Student: The target is a STAS domain-containing protein from Methanosphaera, possibly just one domain of it.

Its sequence: MVKELEVVNIIPRILSIGEIAKELFKEINKISDNEIILNFKGVEYMCVSFAQEYGHQKKLSKKKITETNISKENENLLNLSKNLYIY

The starting minibinder, 66 residues long: SREAEALIRRKAPNISPDKLYFLVQAAREYKMEGTERSRRKALINFKKLGVTISDEELEAIVAVVN

Co-folded model of the target and the binder:
């Protein structure tokens, strides 16, 4: 089944540290639905560390995750970060 | 951010716009956080995208980033 989540209802509008991405996926993992739509409406800033951790957590997730309402700049940041995780 | 982009382009003249934006954001993150850890992460991010810079070059970029 599909569940849509507005990310600003779960995490801050200013995505300023990588740990925020861990918190987001902690909440996603509580949901039984296998397909999640993450609605980024209202996100004001995304740092590189968040984007890298997000990409890492998304790879670890068994769920199908789709992003909506993401700015072109933040979408590009997420796309590049998929392969640039820093431990 | 045009100044930071120009400095990065001196080191990587053929860098794609998406990678350029990424590196500007990495420098901005270091500027905002101001920790040794964030400095090291910025240098690693530059290296991962094929742009080798010195500590001094990173500080010059950070000084002009918004």
């Amino acid at each position: 089944m599909v569940k849509e989540l507005e990310v600003v209802n779960i995490i801050p509008r200013i995505l300023s540290i990588g740990e925020i991405a861990k918190e987001l996926f902690k909440e996603i993992n509580k949901i039984s639905d296998n397909e999640i739509i993450l609605n980024f409406k209202g996100v004001e800033y995304m740092c590189v560390s968040f984007a890298q951790e997000y990409g890492h957590q998304k790879k670890l997730s068994k769920k199908k995750i789709t992003e909506t309402n993401i700015s072109k700049e933040n979408e590009n940041l997420l796309n590049l970060s998929k392969n640039l995780y820093i431990y | 951010s045009r100044e930071a982009e120009a400095l990065i382009r001196r080191k990587a003249p053929n860098i794609s716009p998406d990678k350029l934006y990424f590196l500007v954001q990495a420098a901005r993150e270091y500027k905002m956080e101001g920790t040794e850890r964030s400095r090291r992460k910025a240098l690693i991010n530059f290296k991962k995208l094929g742009v080798t810079i010195s500590d001094e070059e990173l500080e010059a970029i950070v000084a002009v980033v918004n």

Where do they meet?

Tutor: The target's site includes helical residues V48, S49, Q52, E73, N76, L77, L80 and S81, and loop residues such as Y45 to C47 and L84 to I86. The binder faces it with helices 2 and 3. All structures and binding outcomes here are predicted, not measured.

Student: The starting design is our first baseline. Binder F22, in helix 2, rests against target V48, L77, L80, S81 and L84. After F22→D, is binding more or less avid?

Tutor: Far less avid, by prediction. No reliable pose emerges, probably because a short, charged side chain cannot replace a ring in this largely hydrophobic patch.

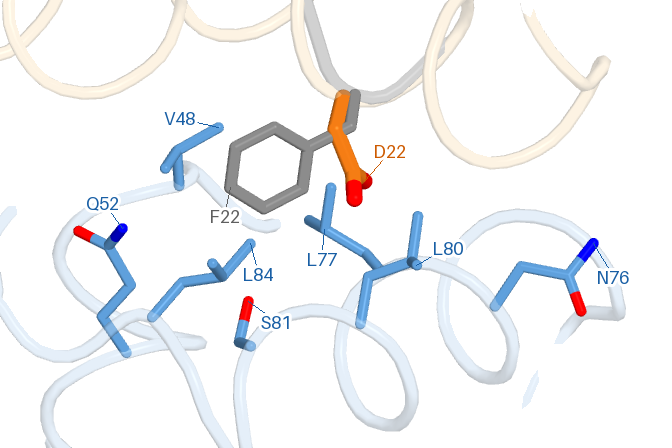
F22→D overlaid on the baseline pose near target V48, L77, L80 and L84, with the old side chain gray, the new one orange and target residues blue. Only one of the repeated predictions is pictured each time, with dashes for its possible hydrogen bonds; only those that persist from model to model count as bonds in the text.

Student: Binder E29 touches target C47 and hydrogen-bonds to S49 and the backbone of V48 and S49. Binder K48 lies against target L84 and I86. Does E29→Y/K48→S outperform the baseline?

Tutor: No, it is predicted to underperform badly, with no dependable placement. Losing glutamate's hydrogen bonds is a plausible cause, but this mutant cannot separate the changes.

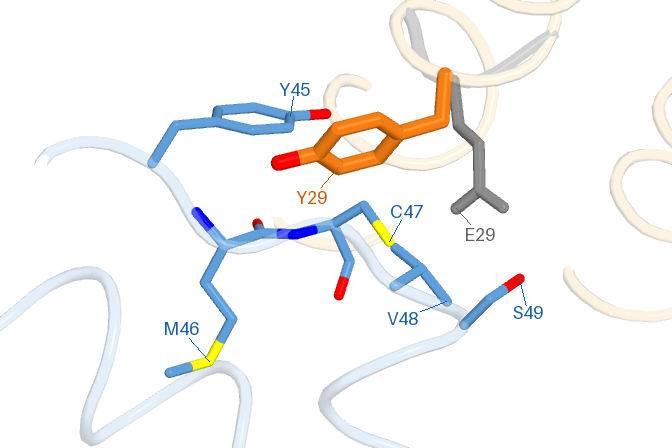
E29→Y overlaid on the baseline pose beside target C47, V48 and S49.

Student: Binder Y21 contacts target E73 and L77, while binder V62, in helix 4, makes no lasting contact. Is Y21→F/V62→A enhancing, neutral or detrimental?

Tutor: Enhancing, in the prediction, and it becomes the baseline. F21 keeps the same partners, binder Q25 gains a hydrogen bond to target M46's backbone, and binder M32 meets target Y45. Dropping the hydroxyl may let helix 2 settle better, though either change could be responsible.

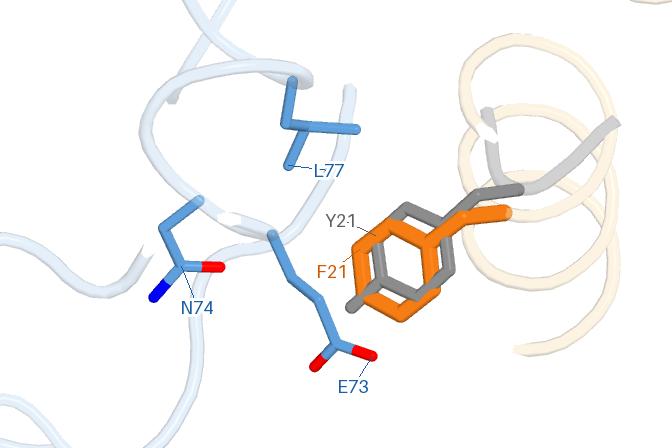
Y21→F beside target E73, N74 and L77.

Student: Binder E56, also in helix 4, has no stable target contact. Does E56→S cost any binding?

Tutor: No, predicted binding roughly holds, and the baseline stays. Serine finds no partner either, which likely explains the indifference.

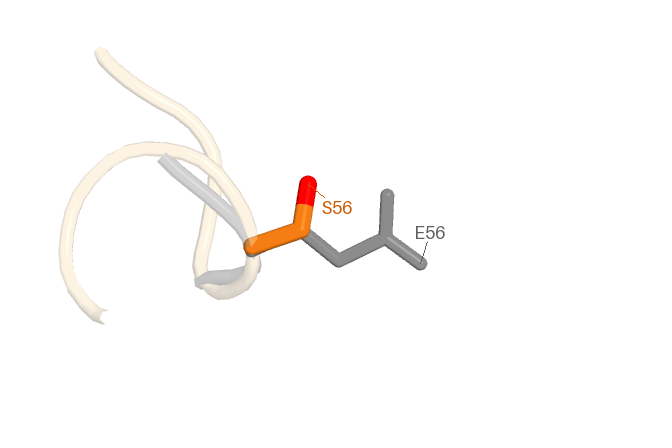
E56→S, with no target residue near enough to draw.

Student: In this baseline, binder K48 in helix 3 touches target L84. Does K48→W bring stronger binding?

Tutor: No, modelled binding weakens greatly. Tryptophan reaches target L84, Y85 and I86, so the contacts don't explain the loss. Touching more of the target need not help.

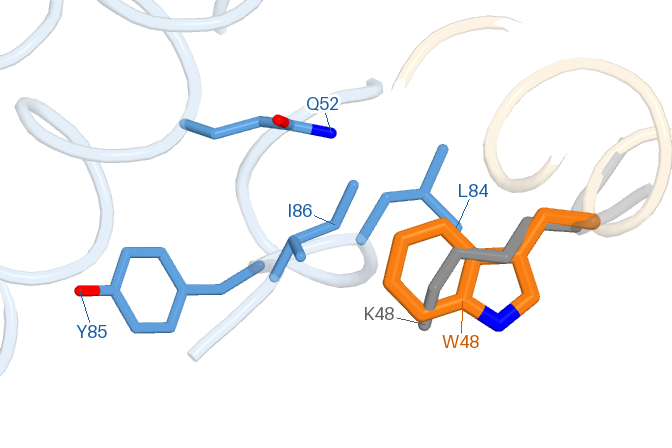
K48→W beside target L84, Y85 and I86.

Student: Binder F21 meets target E73 and L77, and binder L49 meets target L84. Is binding more or less avid after F21→L/L49→R?

Tutor: Much less, the prediction suggests, and the pose is uncertain. Removing a ring may loosen packing, and arginine brings charge to a greasy contact; either could hurt.

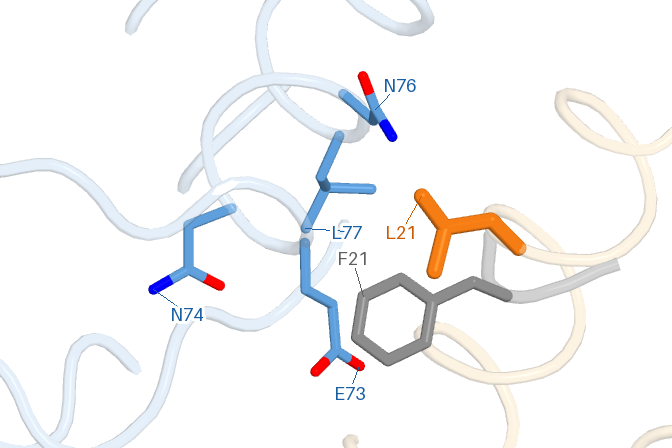
F21→L near target E73 and L77.

Student: Binder Q25 bonds to target M46's backbone and touches L77, while binder E29 bonds to target V48 and S49. Does Q25→Y/E29→S outperform the baseline?

Tutor: No, its computed binding falls far short, with no convincing pose. Serine is probably too short, and tyrosine the wrong shape, to reproduce those backbone bonds.

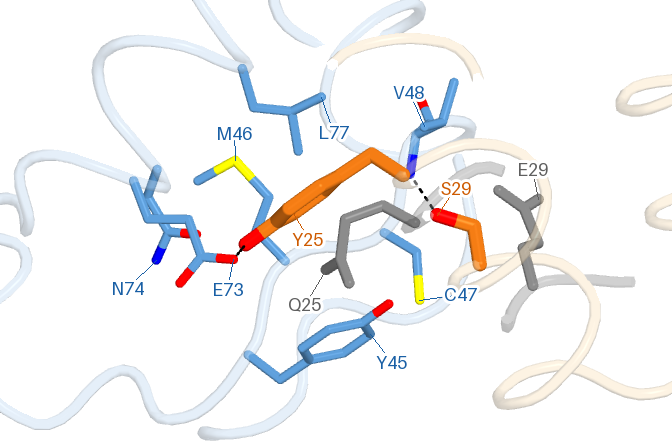
Q25→Y/E29→S near target M46, C47, V48 and L77.

Student: Binder D18 touches and hydrogen-bonds to target N76, and binder A26 grazes target V48. How would you classify D18→E/A26→S?

Tutor: Strongly detrimental to predicted affinity. E18 touches target N76 without the bond, and S26 still grazes target V48. Binder Q25 and M32 lose their contacts too, suggesting that these modest changes shift helix 2.

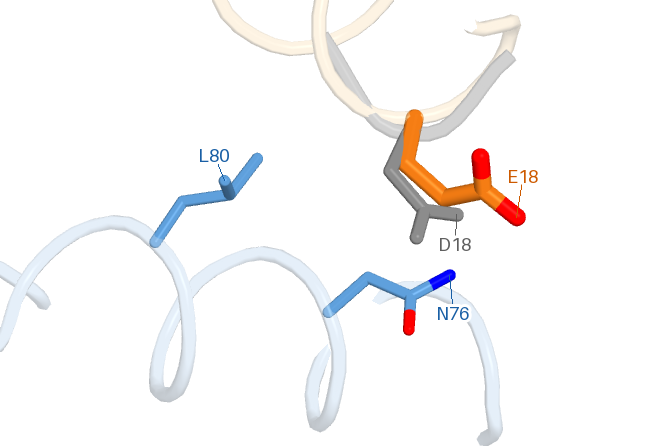
D18→E beside target N76 and L80.

Student: Binder R28 leans on target Y45, and binder N45 hydrogen-bonds to target Q52. Does R28→I/N45→G cost anything?

Tutor: Yes, much of the predicted binding, and no clear pose remains. Glycine lacks the bonding amide and may loosen helix 3, while isoleucine may not reach the tyrosine.

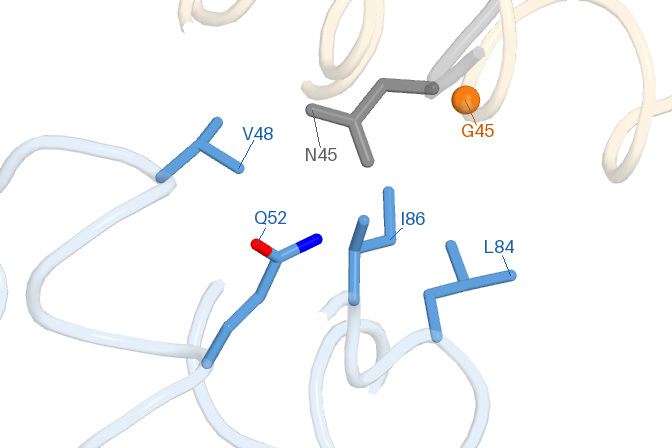
N45→G near target V48, Q52, L84 and I86.

Student: Does E29→Y alone, replacing the carboxylate that bonds to target V48 and S49, strengthen binding?

Tutor: No, expected binding weakens sharply, and the binder has no trustworthy placement. This change is therefore enough to do the damage. A carboxylate can accept hydrogen bonds from neighbouring backbone NH groups, which a bulky phenol probably cannot match.

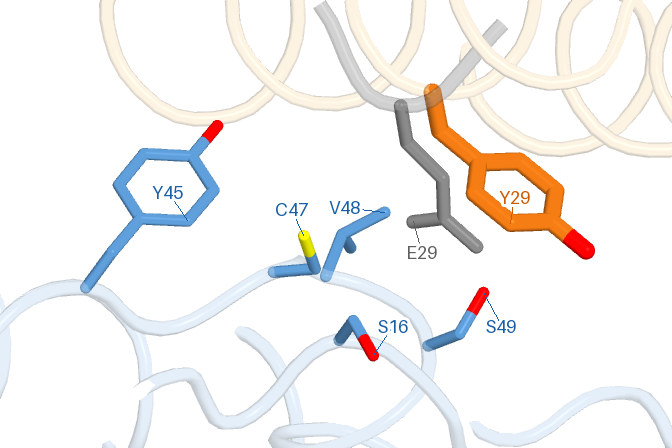
E29→Y beside target C47, V48 and S49.

Student: Binder F21 sits against target E73 and L77, and binder A26 only brushes target V48. Is F21→M/A26→F more or less avid?

Tutor: Far less avid, as modelled, with its pose unresolved. Phenylalanine may crowd the space alanine occupies, or flexible methionine may pack worse than a ring.

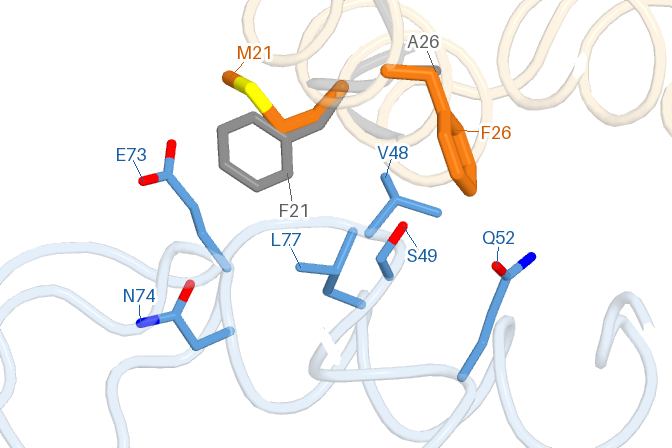
F21→M/A26→F overlaid on the baseline pose near target V48, S49, E73 and L77.

Student: Binder D18 bonds to target N76, and binder F22 fills the patch around target L77 and L80. Does D18→Y/F22→V beat the baseline?

Tutor: No, it is predicted to do far worse, and no firm pose appears. Valine is hydrophobic but likely too small, and tyrosine may forfeit aspartate's bond. Their shares are unknown.

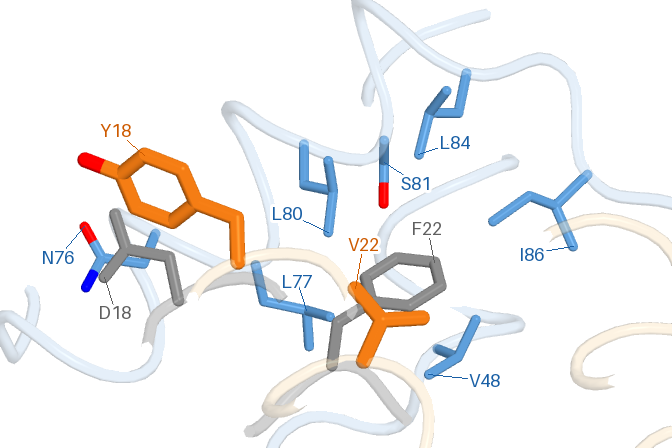
D18→Y/F22→V near target V48, N76, L77, L80 and L84.

Student: Binder K19, in helix 2, lies against target L80. Is K19→E enhancing, neutral or detrimental?

Tutor: Enhancing for computed affinity, so it joins the baseline. E19 only skims target L80, while binder K48 regains target I86. The charge reversal may improve the electrostatics, though no contact shows how.

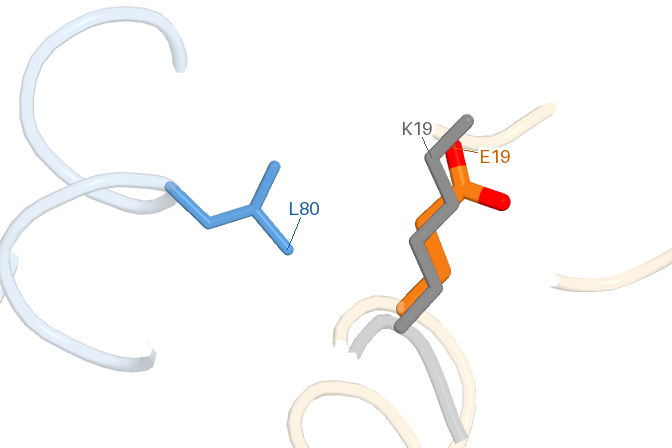
K19→E beside target L80.

Student: Neither binder E33, in helix 2, nor K47, in helix 3, touches the target consistently. Does E33→Q/K47→R cost us binding?

Tutor: No, it gains predicted binding, and both changes are carried forward. Q33 hydrogen-bonds to target S16's backbone, while R47 has no steady partner. Unlike glutamate, glutamine can donate a hydrogen bond, making it the likelier contributor, though no mutant isolates it.

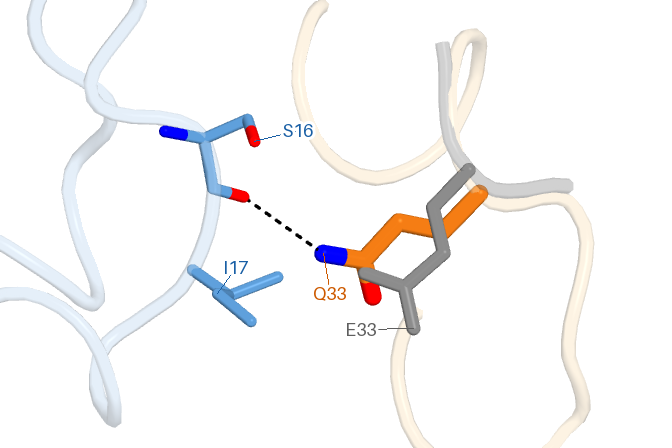
E33→Q beside target S16 and I17.

Student: Binder N45 bonds to target Q52. Does N45→S give stronger binding?

Tutor: No, predicted binding is far weaker, without a credible pose. Serine is polar but probably cannot reach target Q52, which also fits the earlier glycine mutant.

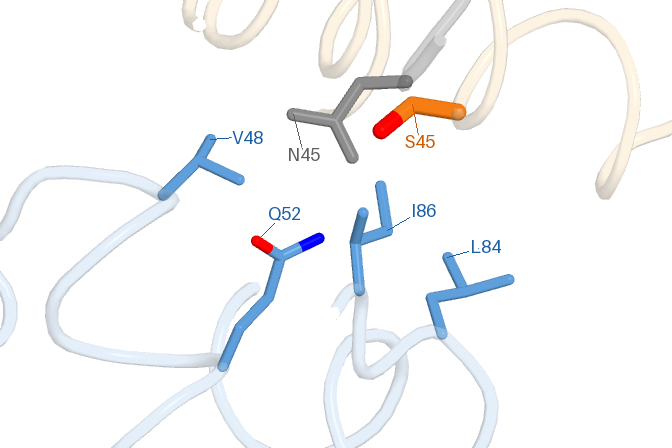
N45→S near target V48, Q52, L84 and I86.

Student: Binder K48 now contacts target L84 and I86. After K48→E, is binding more or less avid?

Tutor: Much less avid, by prediction. E48 keeps target L84 but loses I86, which binder K41 now touches. Since tryptophan also fares badly, lysine's slender reach, its positive charge or both may matter.

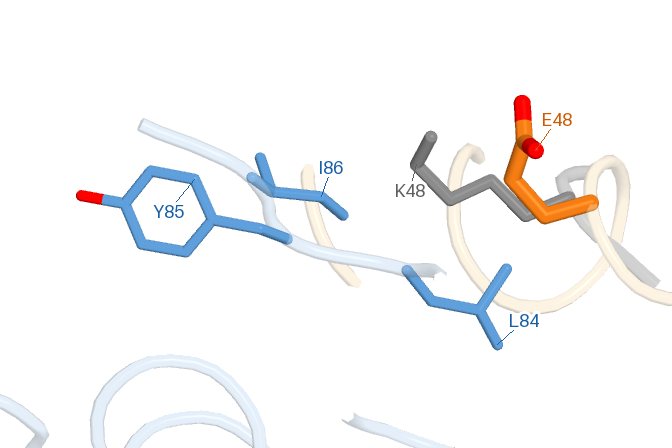
K48→E beside target L84, Y85 and I86.

Student: Binder E19 hardly reaches target L80. Does E19→R outperform the baseline?

Tutor: No, it underperforms in the prediction, despite restoring contact with target L80. Glutamate beats both lysine and arginine, so charge seems to count for more here than packing.

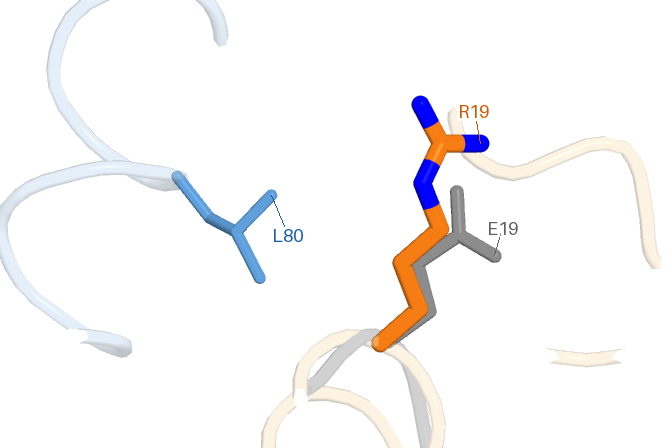
E19→R beside target L80.

Student: Binder R28 rests on target Y45. How would you classify R28→E?

Tutor: Detrimental to modelled affinity, so the baseline stands. E28 scarcely meets target Y45, probably because it lacks the length and positive charge that suit an aromatic ring.

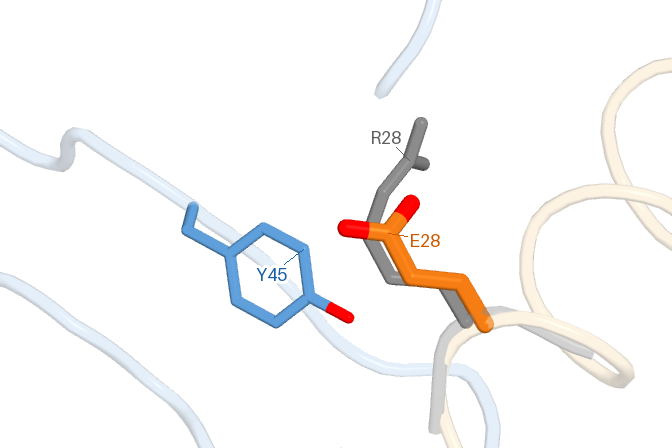
R28→E beside target Y45.

Student: Which design is best overall?

Tutor: The one carrying K19→E/Y21→F/E33→Q/K47→R/V62→A. It is predicted to bind far better than the start, with a confidently modelled interface.

Its sequence: SREAEALIRRKAPNISPDELFFLVQAAREYKMQGTERSRRKALINFRKLGVTISDEELEAIAAVVN

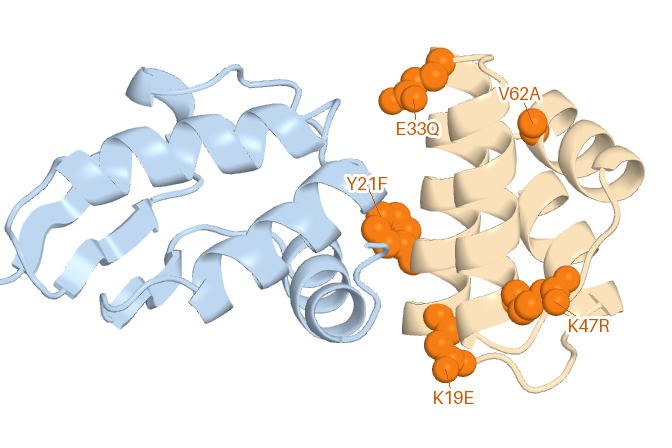
The whole final complex, with the target pale blue, the binder pale orange and side chains that differ from the start as orange spheres.

Student: What does this target want from a binder?

Tutor: The predictions favor aromatic packing surrounded by well-placed hydrogen bonds. On helix 2, binder F22 covers the target's patch of V48, L77, L80 and L84, with binder F21 alongside. Binder E29 supplies a carboxylate for the target backbone at V48 and S49, and binder R28 a long cationic side chain for target Y45. On helix 3, binder N45 offers an amide to target Q52, and binder K48 spans target L84 and I86. An acid is preferred at binder position 19.

With less certainty, because their changes come in pairs, the predictions also favor binder D18, Q25 and Q33 for hydrogen bonds, a small A26 and a hydrophobic L49. They argue against a small charged residue at binder position 22, tyrosine at 29, a shorter side chain at 45, positive charge at 19, acids at 28 or 48, and tryptophan at 48, even though it touches more of the target.